# Designing an antibody against an Arf-GAP domain-containing protein

The target is a eukaryotic Arf-GAP domain-containing protein: MDPLKQQLFELQKREDNKLCFDCGAHHPQWASVTHGIFFCLECSGVHRSLGVHLTFVRSVTMDKWSEDQVKRMQLGGMVRCHM

The starting antibody Fv, numbered sequentially along each chain: VH: EVQLVESGPGLVQPSQSLSITCTVSGFSLTDYNVHWVRQSPGKGLEWLGVIYRSGESAYNAAFISRLSITKDNSKSQVFFKMNSLQPNDTAVYYCDRMPSPLSPEDYWGQGTLVTVSA VL: DVLMTQSPLSLPVSLGDQASISCRSSQTIPIVFLLLGSEWYLQKPGQSPKLLIYKLSNRYYGVPDRFSGSGSGTDFTLKISRVEAEDLGVYYCFQKLRGLNTFGGGTKLEIK

Co-folded model of the target and the binder:
Amino acid sequence: MDPLKQQLFELQKREDNKLCFDCGAHHPQWASVTHGIFFCLECSGVHRSLGVHLTFVRSVTMDKWSEDQVKRMQLGGMVRCHM
Amino acid sequence: EVQLVESGPGLVQPSQSLSITCTVSGFSLTDYNVHWVRQSPGKGLEWLGVIYRSGESAYNAAFISRLSITKDNSKSQVFFKMNSLQPNDTAVYYCDRMPSPLSPEDYWGQGTLVTVSA
Amino acid sequence: DVLMTQSPLSLPVSLGDQASISCRSSQTIPIVFLLLGSEWYLQKPGQSPKLLIYKLSNRYYGVPDRFSGSGSGTDFTLKISRVEAEDLGVYYCFQKLRGLNTFGGGTKLEIK
């Protein structure tokens, strides 16, 4: 398995990443790289409609990920709302 | 017609538990989340928690130790249970289908007054 | 964690005045989350709250265009360009941010 994908899968196991950030759906497989959050397919569509300059959407499983993008996911989540 | 109706006990003794049932119609609990909000003279509106369409729940941190929200999809009922009530828990309790990013509709129950005797 | 401080608590106006009600969060909220989960409600006596504004600036169905919402960072604001008698009541801001959903303390809009 791609080492970067393995790191994403480990991030998804964290308690704060197990549910869609927006609606609470199980097993979110989409992400905003900008904000370091995971969300479901339906909520990913809402984020895409806002534009990449506000929220950059990737599929955990179907898109290629760079090291920088994975690092953003590692630093993001609920902690960023404090900043 | 979308409708939510709260049914609760009215009066609760201190230190006892509160149970409220929200009965919904006009939509499926498998398609929409249901939120709980209360209103008291001292604090106005307070968000208490949500049960997601998935069956998972999330709670206001101030209430997480004593609050449980569950549902029965087949009965179209959401169950609100809060333990260890005190007089400052006296409030009108609402269930509410709030807006979401995909669905802007907002539907509130009429609310049920719960009084915790002094 | 995130506290919502609403001001003013009471706003006496004359009919036809402009009114402005603000809500300030204890932490900066990225604009995307304001655009997804910032709301304003009006409650009249004996009624459940009614949605006025959702997604920061979108008017709910049937809400007149004299109502507008805006904001960024720590602040978001509801403006009423010309207050009418039907606008009187208590206004609440609400911010949704998974697990940190919070109402403001309310603003009573009332006649001087």

Nothing here was measured: all structures and effects on binding are a model's predictions.

## Trial 1

What happens when the starting design, our first template, takes heavy Leu102Pro in CDR-H3 and light Arg98Ile in CDR-L3?

Prediction: The pair is expected to weaken binding. In the template, heavy Leu102 rests against the target's Glu42, while light Arg98 lies on the target's Phe21 and hydrogen-bonds to the backbone of Asp16 and Leu19. Isoleucine's side chain cannot make such bonds, and proline constrains a loop. Either could matter, but the variant cannot be placed reliably on the target.

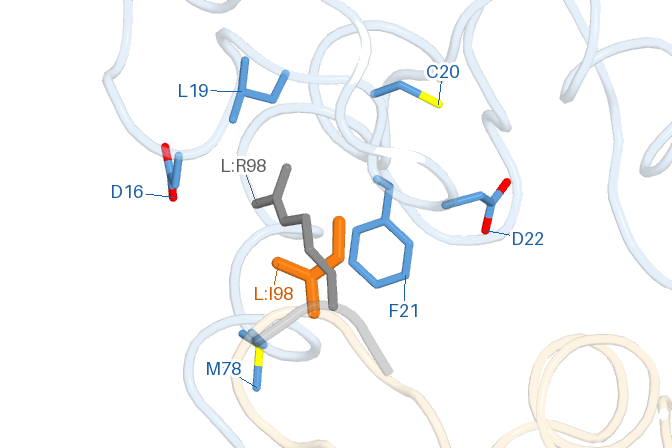
Light Arg98Ile near the target's Asp16, Leu19 and Phe21, with the old side chain gray, the new one orange and target residues blue. Only one of the repeated predictions is pictured each time, with dashes for its possible hydrogen bonds; a bond that most other predictions lack is treated as absent in the text.

## Trial 2

How do heavy Pro101Glu, light Val32Gln and light Leu100Phe fare together?

Prediction: They rank lower than the template. Heavy 101 trades the target's Val46 for His47, light 32 in CDR-L1 keeps the target's His35 but loses Thr55, and light 100 moves from the target's Met78 to Cys81. The antibody repositions, gaining hydrogen bonds to the target's Asp22 backbone and His26 while giving up packing against Glu42. The new bonds apparently do not make up for the disturbed fit.

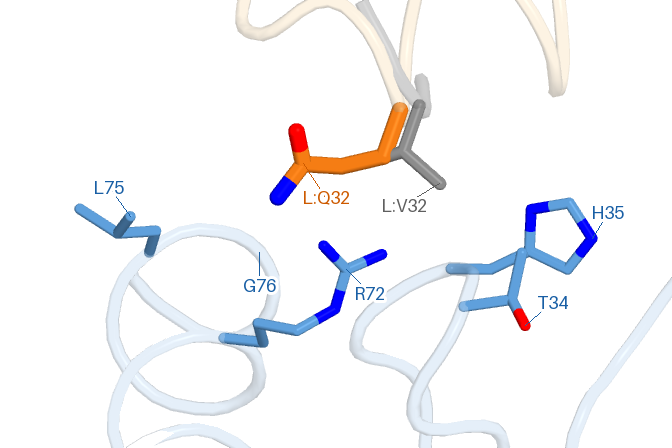
Light Val32Gln near the target's Thr34 and His35, with the old binder laid onto the new pose.

## Trial 3

What if light Arg98Ile is paired with light Leu36Tyr in CDR-L1?

Prediction: The design scores far below the template. Light Leu36 normally sits against His47 and Leu50 on a target helix, where a bulkier, polar-tipped ring may fit poorly. Light 98 also gives up its hydrogen-bonding group. No dependable binding position emerges, so these explanations remain inferences.

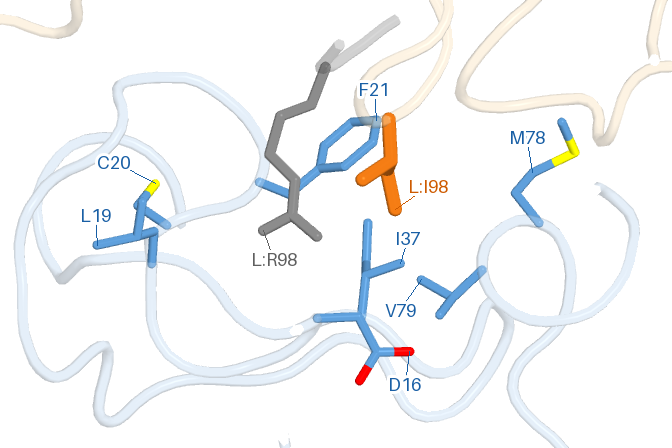
Light Arg98Ile near the target's Asp16, Leu19 and Phe21.

## Trial 4

What follows from heavy Arg53Asp in CDR-H2, heavy Leu102Tyr and light Leu36Ser?

Prediction: Together they are predicted to be severely damaging. Heavy Arg53 forms a salt bridge with the target's Glu42, which aspartate would tend to repel. Tyrosine adds bulk beside that same glutamate, and serine removes most of the side chain that meets the target's His47 and Leu50. The modelled complex is too uncertain to separate these effects.

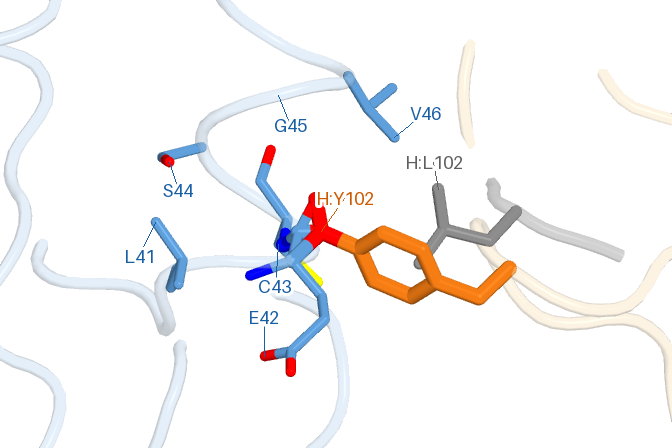
Heavy Leu102Tyr near the target's Glu42, Cys43 and Val46.

## Trial 5

Where do heavy Arg53Ser, heavy Leu102Lys and light Phe33Ile leave the design?

Prediction: It is predicted to bind more weakly. Heavy Ser53 has no lasting contact with the target, and heavy Lys102 leans on the target's Glu42 without replacing the salt bridge. In CDR-L1, light Phe33 spans the target's Phe21, His35 and Ile37, whereas isoleucine reaches only Phe21. A broad ring may suit this patch better than a branched chain.

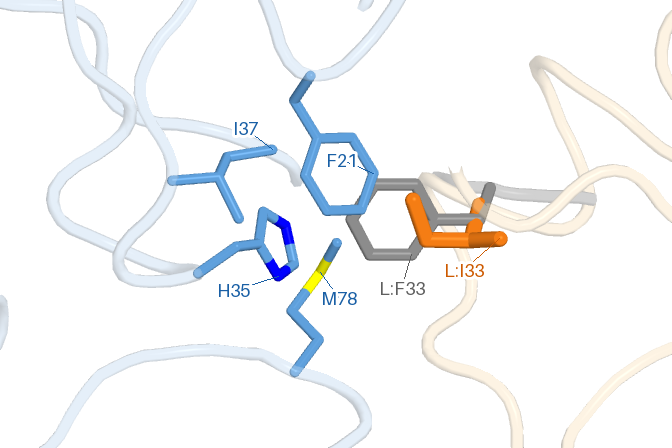
Light Phe33Ile near the target's Phe21, His35 and Ile37.

## Trial 6

What do the light swaps Leu35Ile, Leu36Tyr and Arg98Tyr do?

Prediction: They rank much lower. Light Leu35 only grazes the target's Leu54, so the other swaps are likelier causes. They put rigid rings in place of the leucine against the target's helix and the flexible arginine that reaches the backbone of the target's Asp16 and Leu19. The model settles on no trustworthy arrangement.

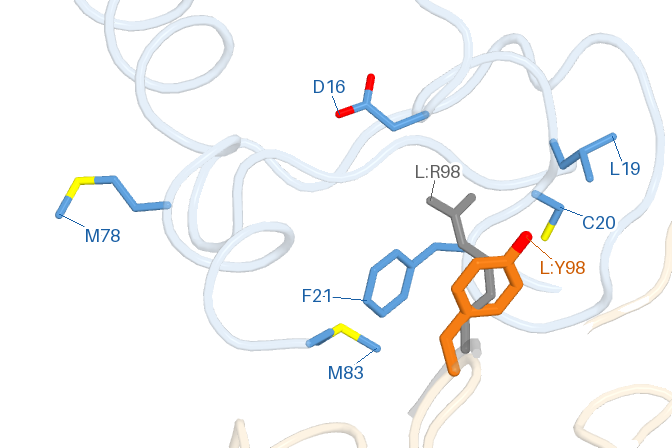
Light Arg98Tyr near the target's Asp16, Leu19 and Phe21.

## Trial 7

How does the template respond to heavy Leu102Asp, light Phe33Leu and light Leu36Ser?

Prediction: The swaps are predicted to weaken binding greatly. Aspartate brings negative charge to a position beside the target's Glu42. Both light swaps shrink hydrophobic side chains, which previously covered the target's Phe21, His35, Ile37, His47 and Leu50. Repulsion and lost packing are plausible, although the new contacts cannot be determined.

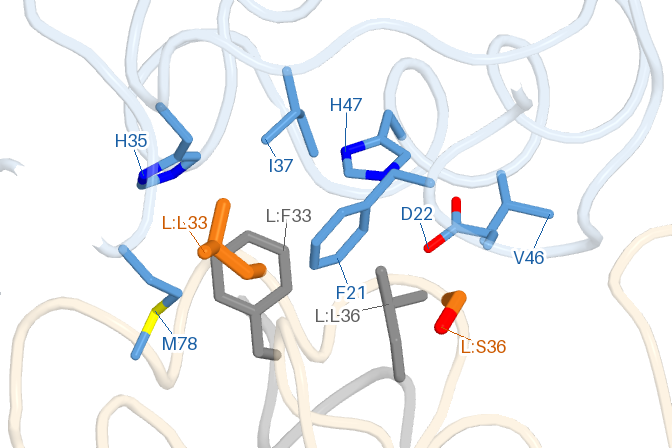
Light Phe33Leu and Leu36Ser near the target's Phe21, His35, Ile37 and His47.

## Trial 8

What comes of combining heavy Pro101Val with light Ile31Glu in CDR-L1?

Prediction: The pair is predicted to be advantageous and becomes the template. Heavy Pro101 touches only the target's Val46, while valine also reaches Asp22 and Cys43. Light Glu31 settles against the target's Leu54, which isoleucine merely brushed. Light Leu97 loosens its contact with the target's Phe21, but fuller packing at the swapped positions may outweigh that. Neither swap is tested alone.

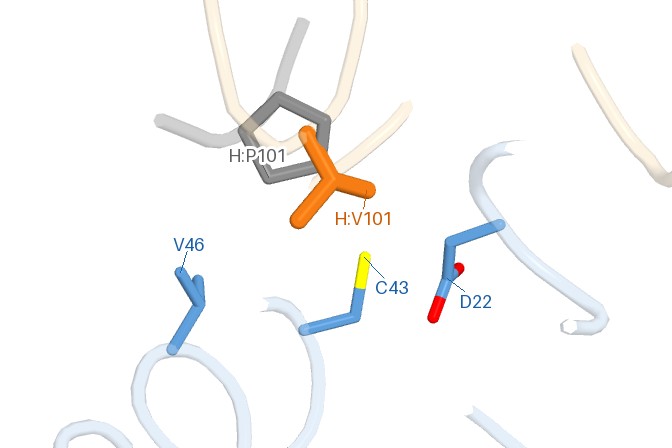
Heavy Pro101Val near the target's Asp22, Cys43 and Val46.

## Trial 9

What happens with the reversion heavy Val101Pro alongside light Leu100Ser?

Prediction: This version scores below the template. Heavy Pro101 retains the target's Asp22 and Val46 but misses Cys43. Light Leu100, which meets the target's His82 in this template, becomes a serine with no persistent contact. The result fits a preference for valine at heavy 101, though the light swap could also explain it.

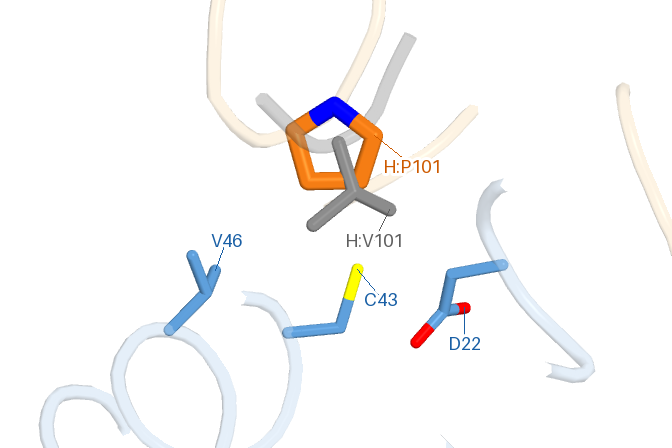
Heavy Val101Pro near the target's Asp22, Cys43 and Val46.

## Trial 10

What is the effect of heavy Glu56Asn in CDR-H2 with light Phe33Arg and Arg98Thr?

Prediction: The design is predicted to bind far more weakly. Light Arg33 keeps the target's Phe21 but loses His35, Ile37 and Val79, suggesting that a charged chain is a poor substitute for the ring. Light Thr98 also keeps Phe21, but drops the hydrogen bond to the target's Asp16 backbone. The antibody sits differently, and heavy Asn56 exchanges contact with the target's His26 for a bond to the Gly24 backbone.

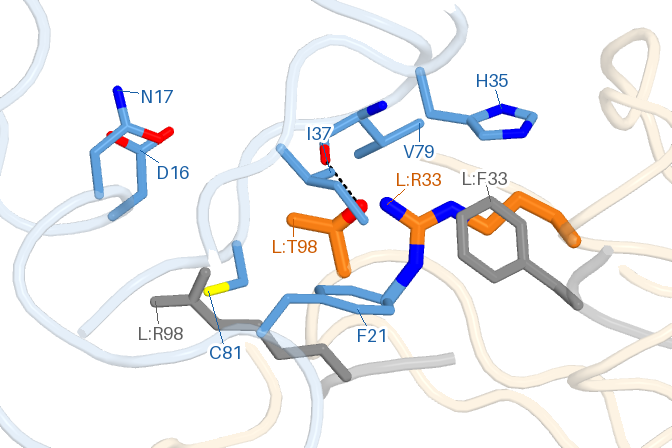
Light Phe33Arg and Arg98Thr near the target's Asp16, Phe21, His35 and Ile37.

## Trial 11

How do heavy Glu56Asp, heavy Ser100Gly in CDR-H3 and light Lys96Arg in CDR-L3 perform?

Prediction: They are predicted to strengthen binding, and all three enter the template. Heavy Asp56 stays against the target's Leu19 and hydrogen-bonds to His26, which glutamate only touched. The shorter chain may position its carboxylate better. Heavy 100 and light 96 make no stable target contact before or after, but could influence loop shape, so the credit remains shared.

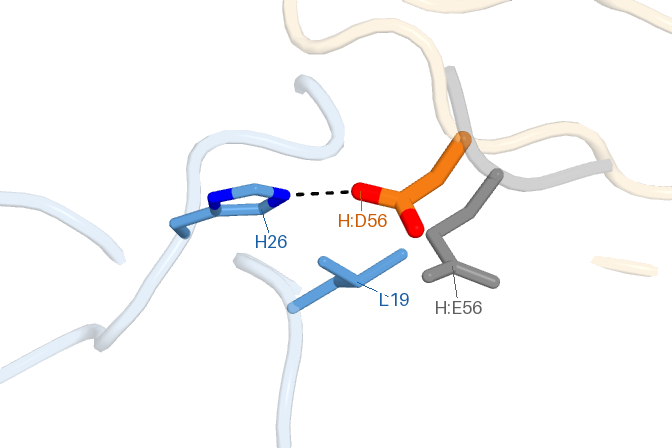
Heavy Glu56Asp near the target's Leu19 and His26.

## Trial 12

What about heavy Asn33Ser in CDR-H1, heavy Ser54Asn in CDR-H2 and light Leu35Ile?

Prediction: This set ranks lower. Heavy Asn33 hydrogen-bonds to the backbone of the target's Cys23, a bond that serine seems too short to keep. Heavy 54 moves from the target's His26 to Leu19, and light 35 remains peripheral. Heavy Arg53's salt bridge and heavy Asp56's hydrogen bond also disappear, suggesting that the disturbance spreads to neighbors.

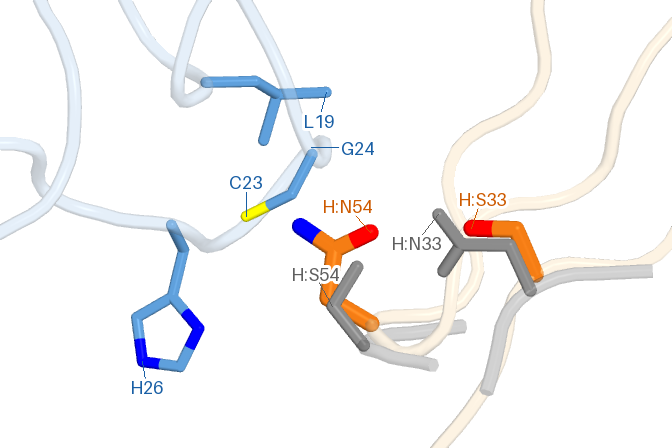
Heavy Ser54Asn and Asn33Ser near the target's Leu19, Cys23, Gly24 and His26.

## Trial 13

What results from heavy Tyr52Leu in CDR-H2 and light Leu97Tyr in CDR-L3?

Prediction: The pair is predicted to be damaging. Heavy Tyr52 covers the target's Leu19, Cys23 and Gly24, while leucine only skims Leu19. Light 97 loses its faint contacts with the target's Phe21 and Met78. As the antibody moves, heavy Arg53 loses its salt bridge, and heavy Asp56 loses its hydrogen bond and approaches the target's like-charged Glu15. The tyrosine at heavy 52 may help seat this loop.

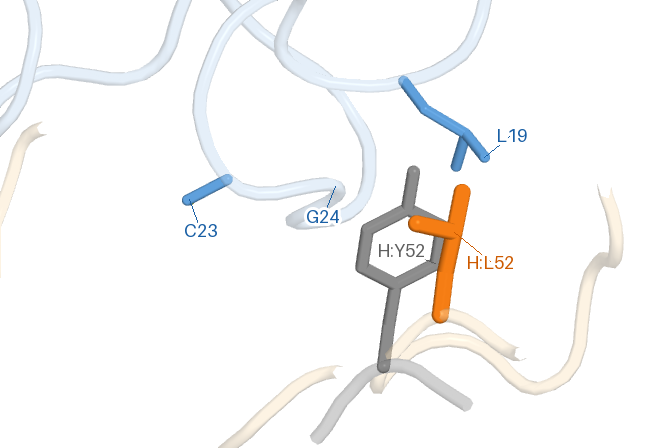
Heavy Tyr52Leu near the target's Leu19, Cys23 and Gly24.

## Trial 14

What do the heavy swaps Asp56Met, Val101Ile and Leu102Val bring?

Prediction: They are predicted to be tolerated, ranking about level with the template, which stays unchanged. Heavy Ile101 preserves valine's contacts, and heavy Val102 keeps the target's Glu42 and Cys43 but not Cys23. Heavy Met56 retains the target's Leu19 without bonding to His26, and heavy Arg53's salt bridge is lost. The contacts do not show what offsets these losses, but neither polar interaction appears indispensable.

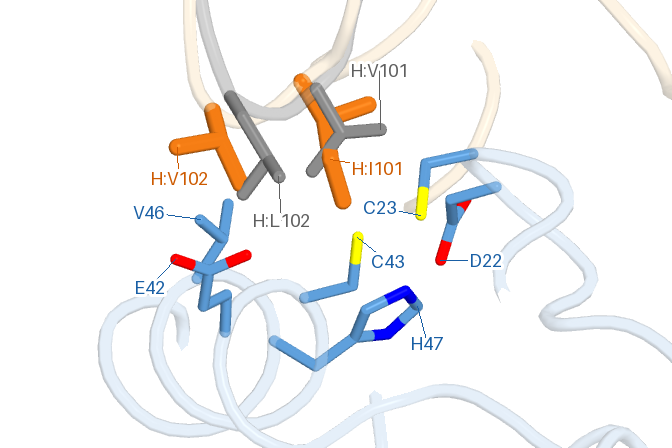
Heavy Val101Ile and Leu102Val near the target's Asp22, Glu42, Cys43 and Val46.

## Trial 15

How do heavy Leu102Ile and light Leu36Phe compare with the template?

Prediction: They score far below it. Heavy Leu102 nestles against the target's Cys23, Glu42 and Cys43, whereas isoleucine only brushes Glu42 and Val46. Light Phe36 still meets the target's His47 and Leu50, so contacts alone do not explain a drop this large. Since valine is tolerated at heavy 102 in trial 14, branching is an unlikely explanation, and the ring at light 36 may fit poorly.

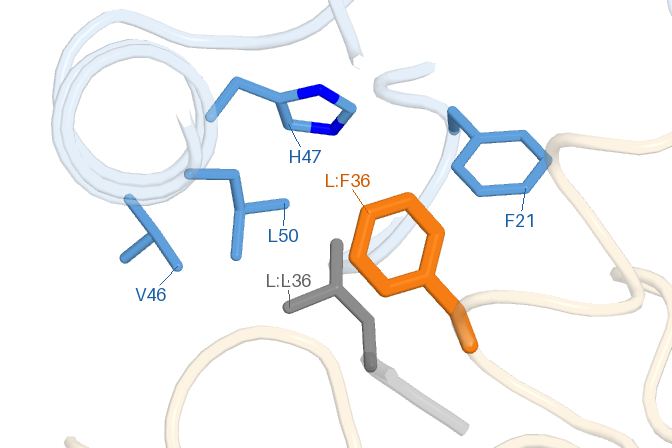
Light Leu36Phe near the target's Val46, His47 and Leu50.

## Trial 16

What happens when heavy Leu102Met accompanies light Phe33Asp?

Prediction: Binding is predicted to be much weaker. Heavy Met102 keeps the target's Glu42 and Cys43 and trades Cys23 for Val46. Light Asp33, however, leaves the target's Phe21, His35 and Ile37 altogether. The antibody reorients, losing its salt bridge to the target's Glu42 and its hydrogen bond to His26. A small charged residue facing a largely hydrophobic patch is the likelier cause.

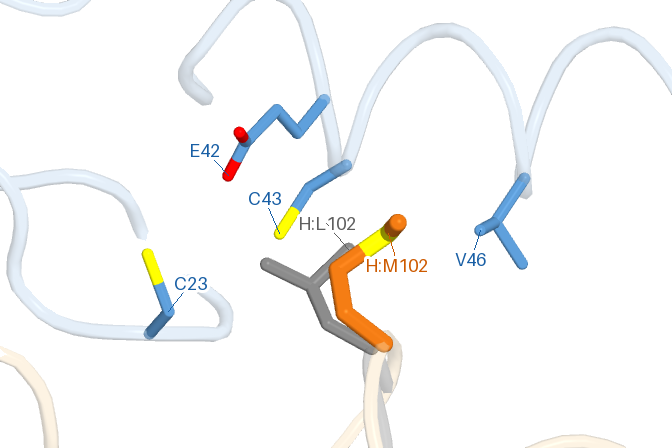
Heavy Leu102Met near the target's Cys23, Glu42, Cys43 and Val46.

## Trial 17

What is the outcome of heavy Tyr52Phe with light Leu35Phe?

Prediction: The pair ranks lower. Without the hydroxyl, heavy Phe52 keeps the target's Leu19 and Gly24 but loses Cys23. Light Phe35 makes firmer contact with the target's Leu54 than leucine does. Tyrosine's extra reach may matter, or the added light-chain bulk may carry a cost.

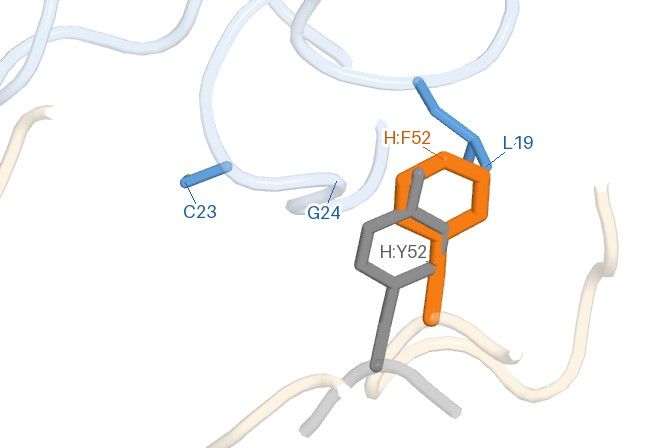
Heavy Tyr52Phe near the target's Leu19, Cys23 and Gly24.

## What the predictions favor

The best design is the template from trial 11: VH: EVQLVESGPGLVQPSQSLSITCTVSGFSLTDYNVHWVRQSPGKGLEWLGVIYRSGDSAYNAAFISRLSITKDNSKSQVFFKMNSLQPNDTAVYYCDRMPGVLSPEDYWGQGTLVTVSA VL: DVLMTQSPLSLPVSLGDQASISCRSSQTIPEVFLLLGSEWYLQKPGQSPKLLIYKLSNRYYGVPDRFSGSGSGTDFTLKISRVEAEDLGVYYCFQRLRGLNTFGGGTKLEIK

It carries heavy Glu56Asp, Ser100Gly and Pro101Val with light Ile31Glu and Lys96Arg. It ranks far above the start, and its predicted interface is moderately confident.

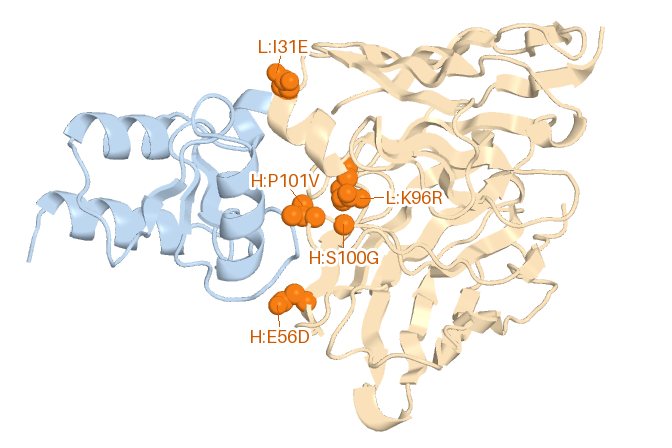
The whole final complex, with the target pale blue, the binder pale orange and side chains that differ from the start as orange spheres.

Because swaps always come in groups, preferences at single positions are inferences. On the light chain, the predictions favor an aromatic Phe33 over the target's Phe21, His35 and Ile37, and an aliphatic Leu36 against its His47 and Leu50. They also favor Arg98, long enough to cover the target's Phe21 and donate hydrogen bonds to the nearby backbone. Every variant replacing one of these ranks lower, and far lower whenever light 36 changes.

On the heavy chain, they favor valine or isoleucine at 101 against the target's Asp22, Cys43 and Val46, with leucine or possibly valine at 102. Tyr52 suits the target's loop around Cys23 and Gly24, and Asn33 bonds to its backbone. Arg53 and Asp56 complement the target's Glu42 and His26, although their salt bridge and hydrogen bond can be lost without a clear penalty.

The changes to avoid are charged or smaller residues at light 33, rings or serine at light 36, loss of arginine at light 98, and acidic side chains facing the target's Glu42.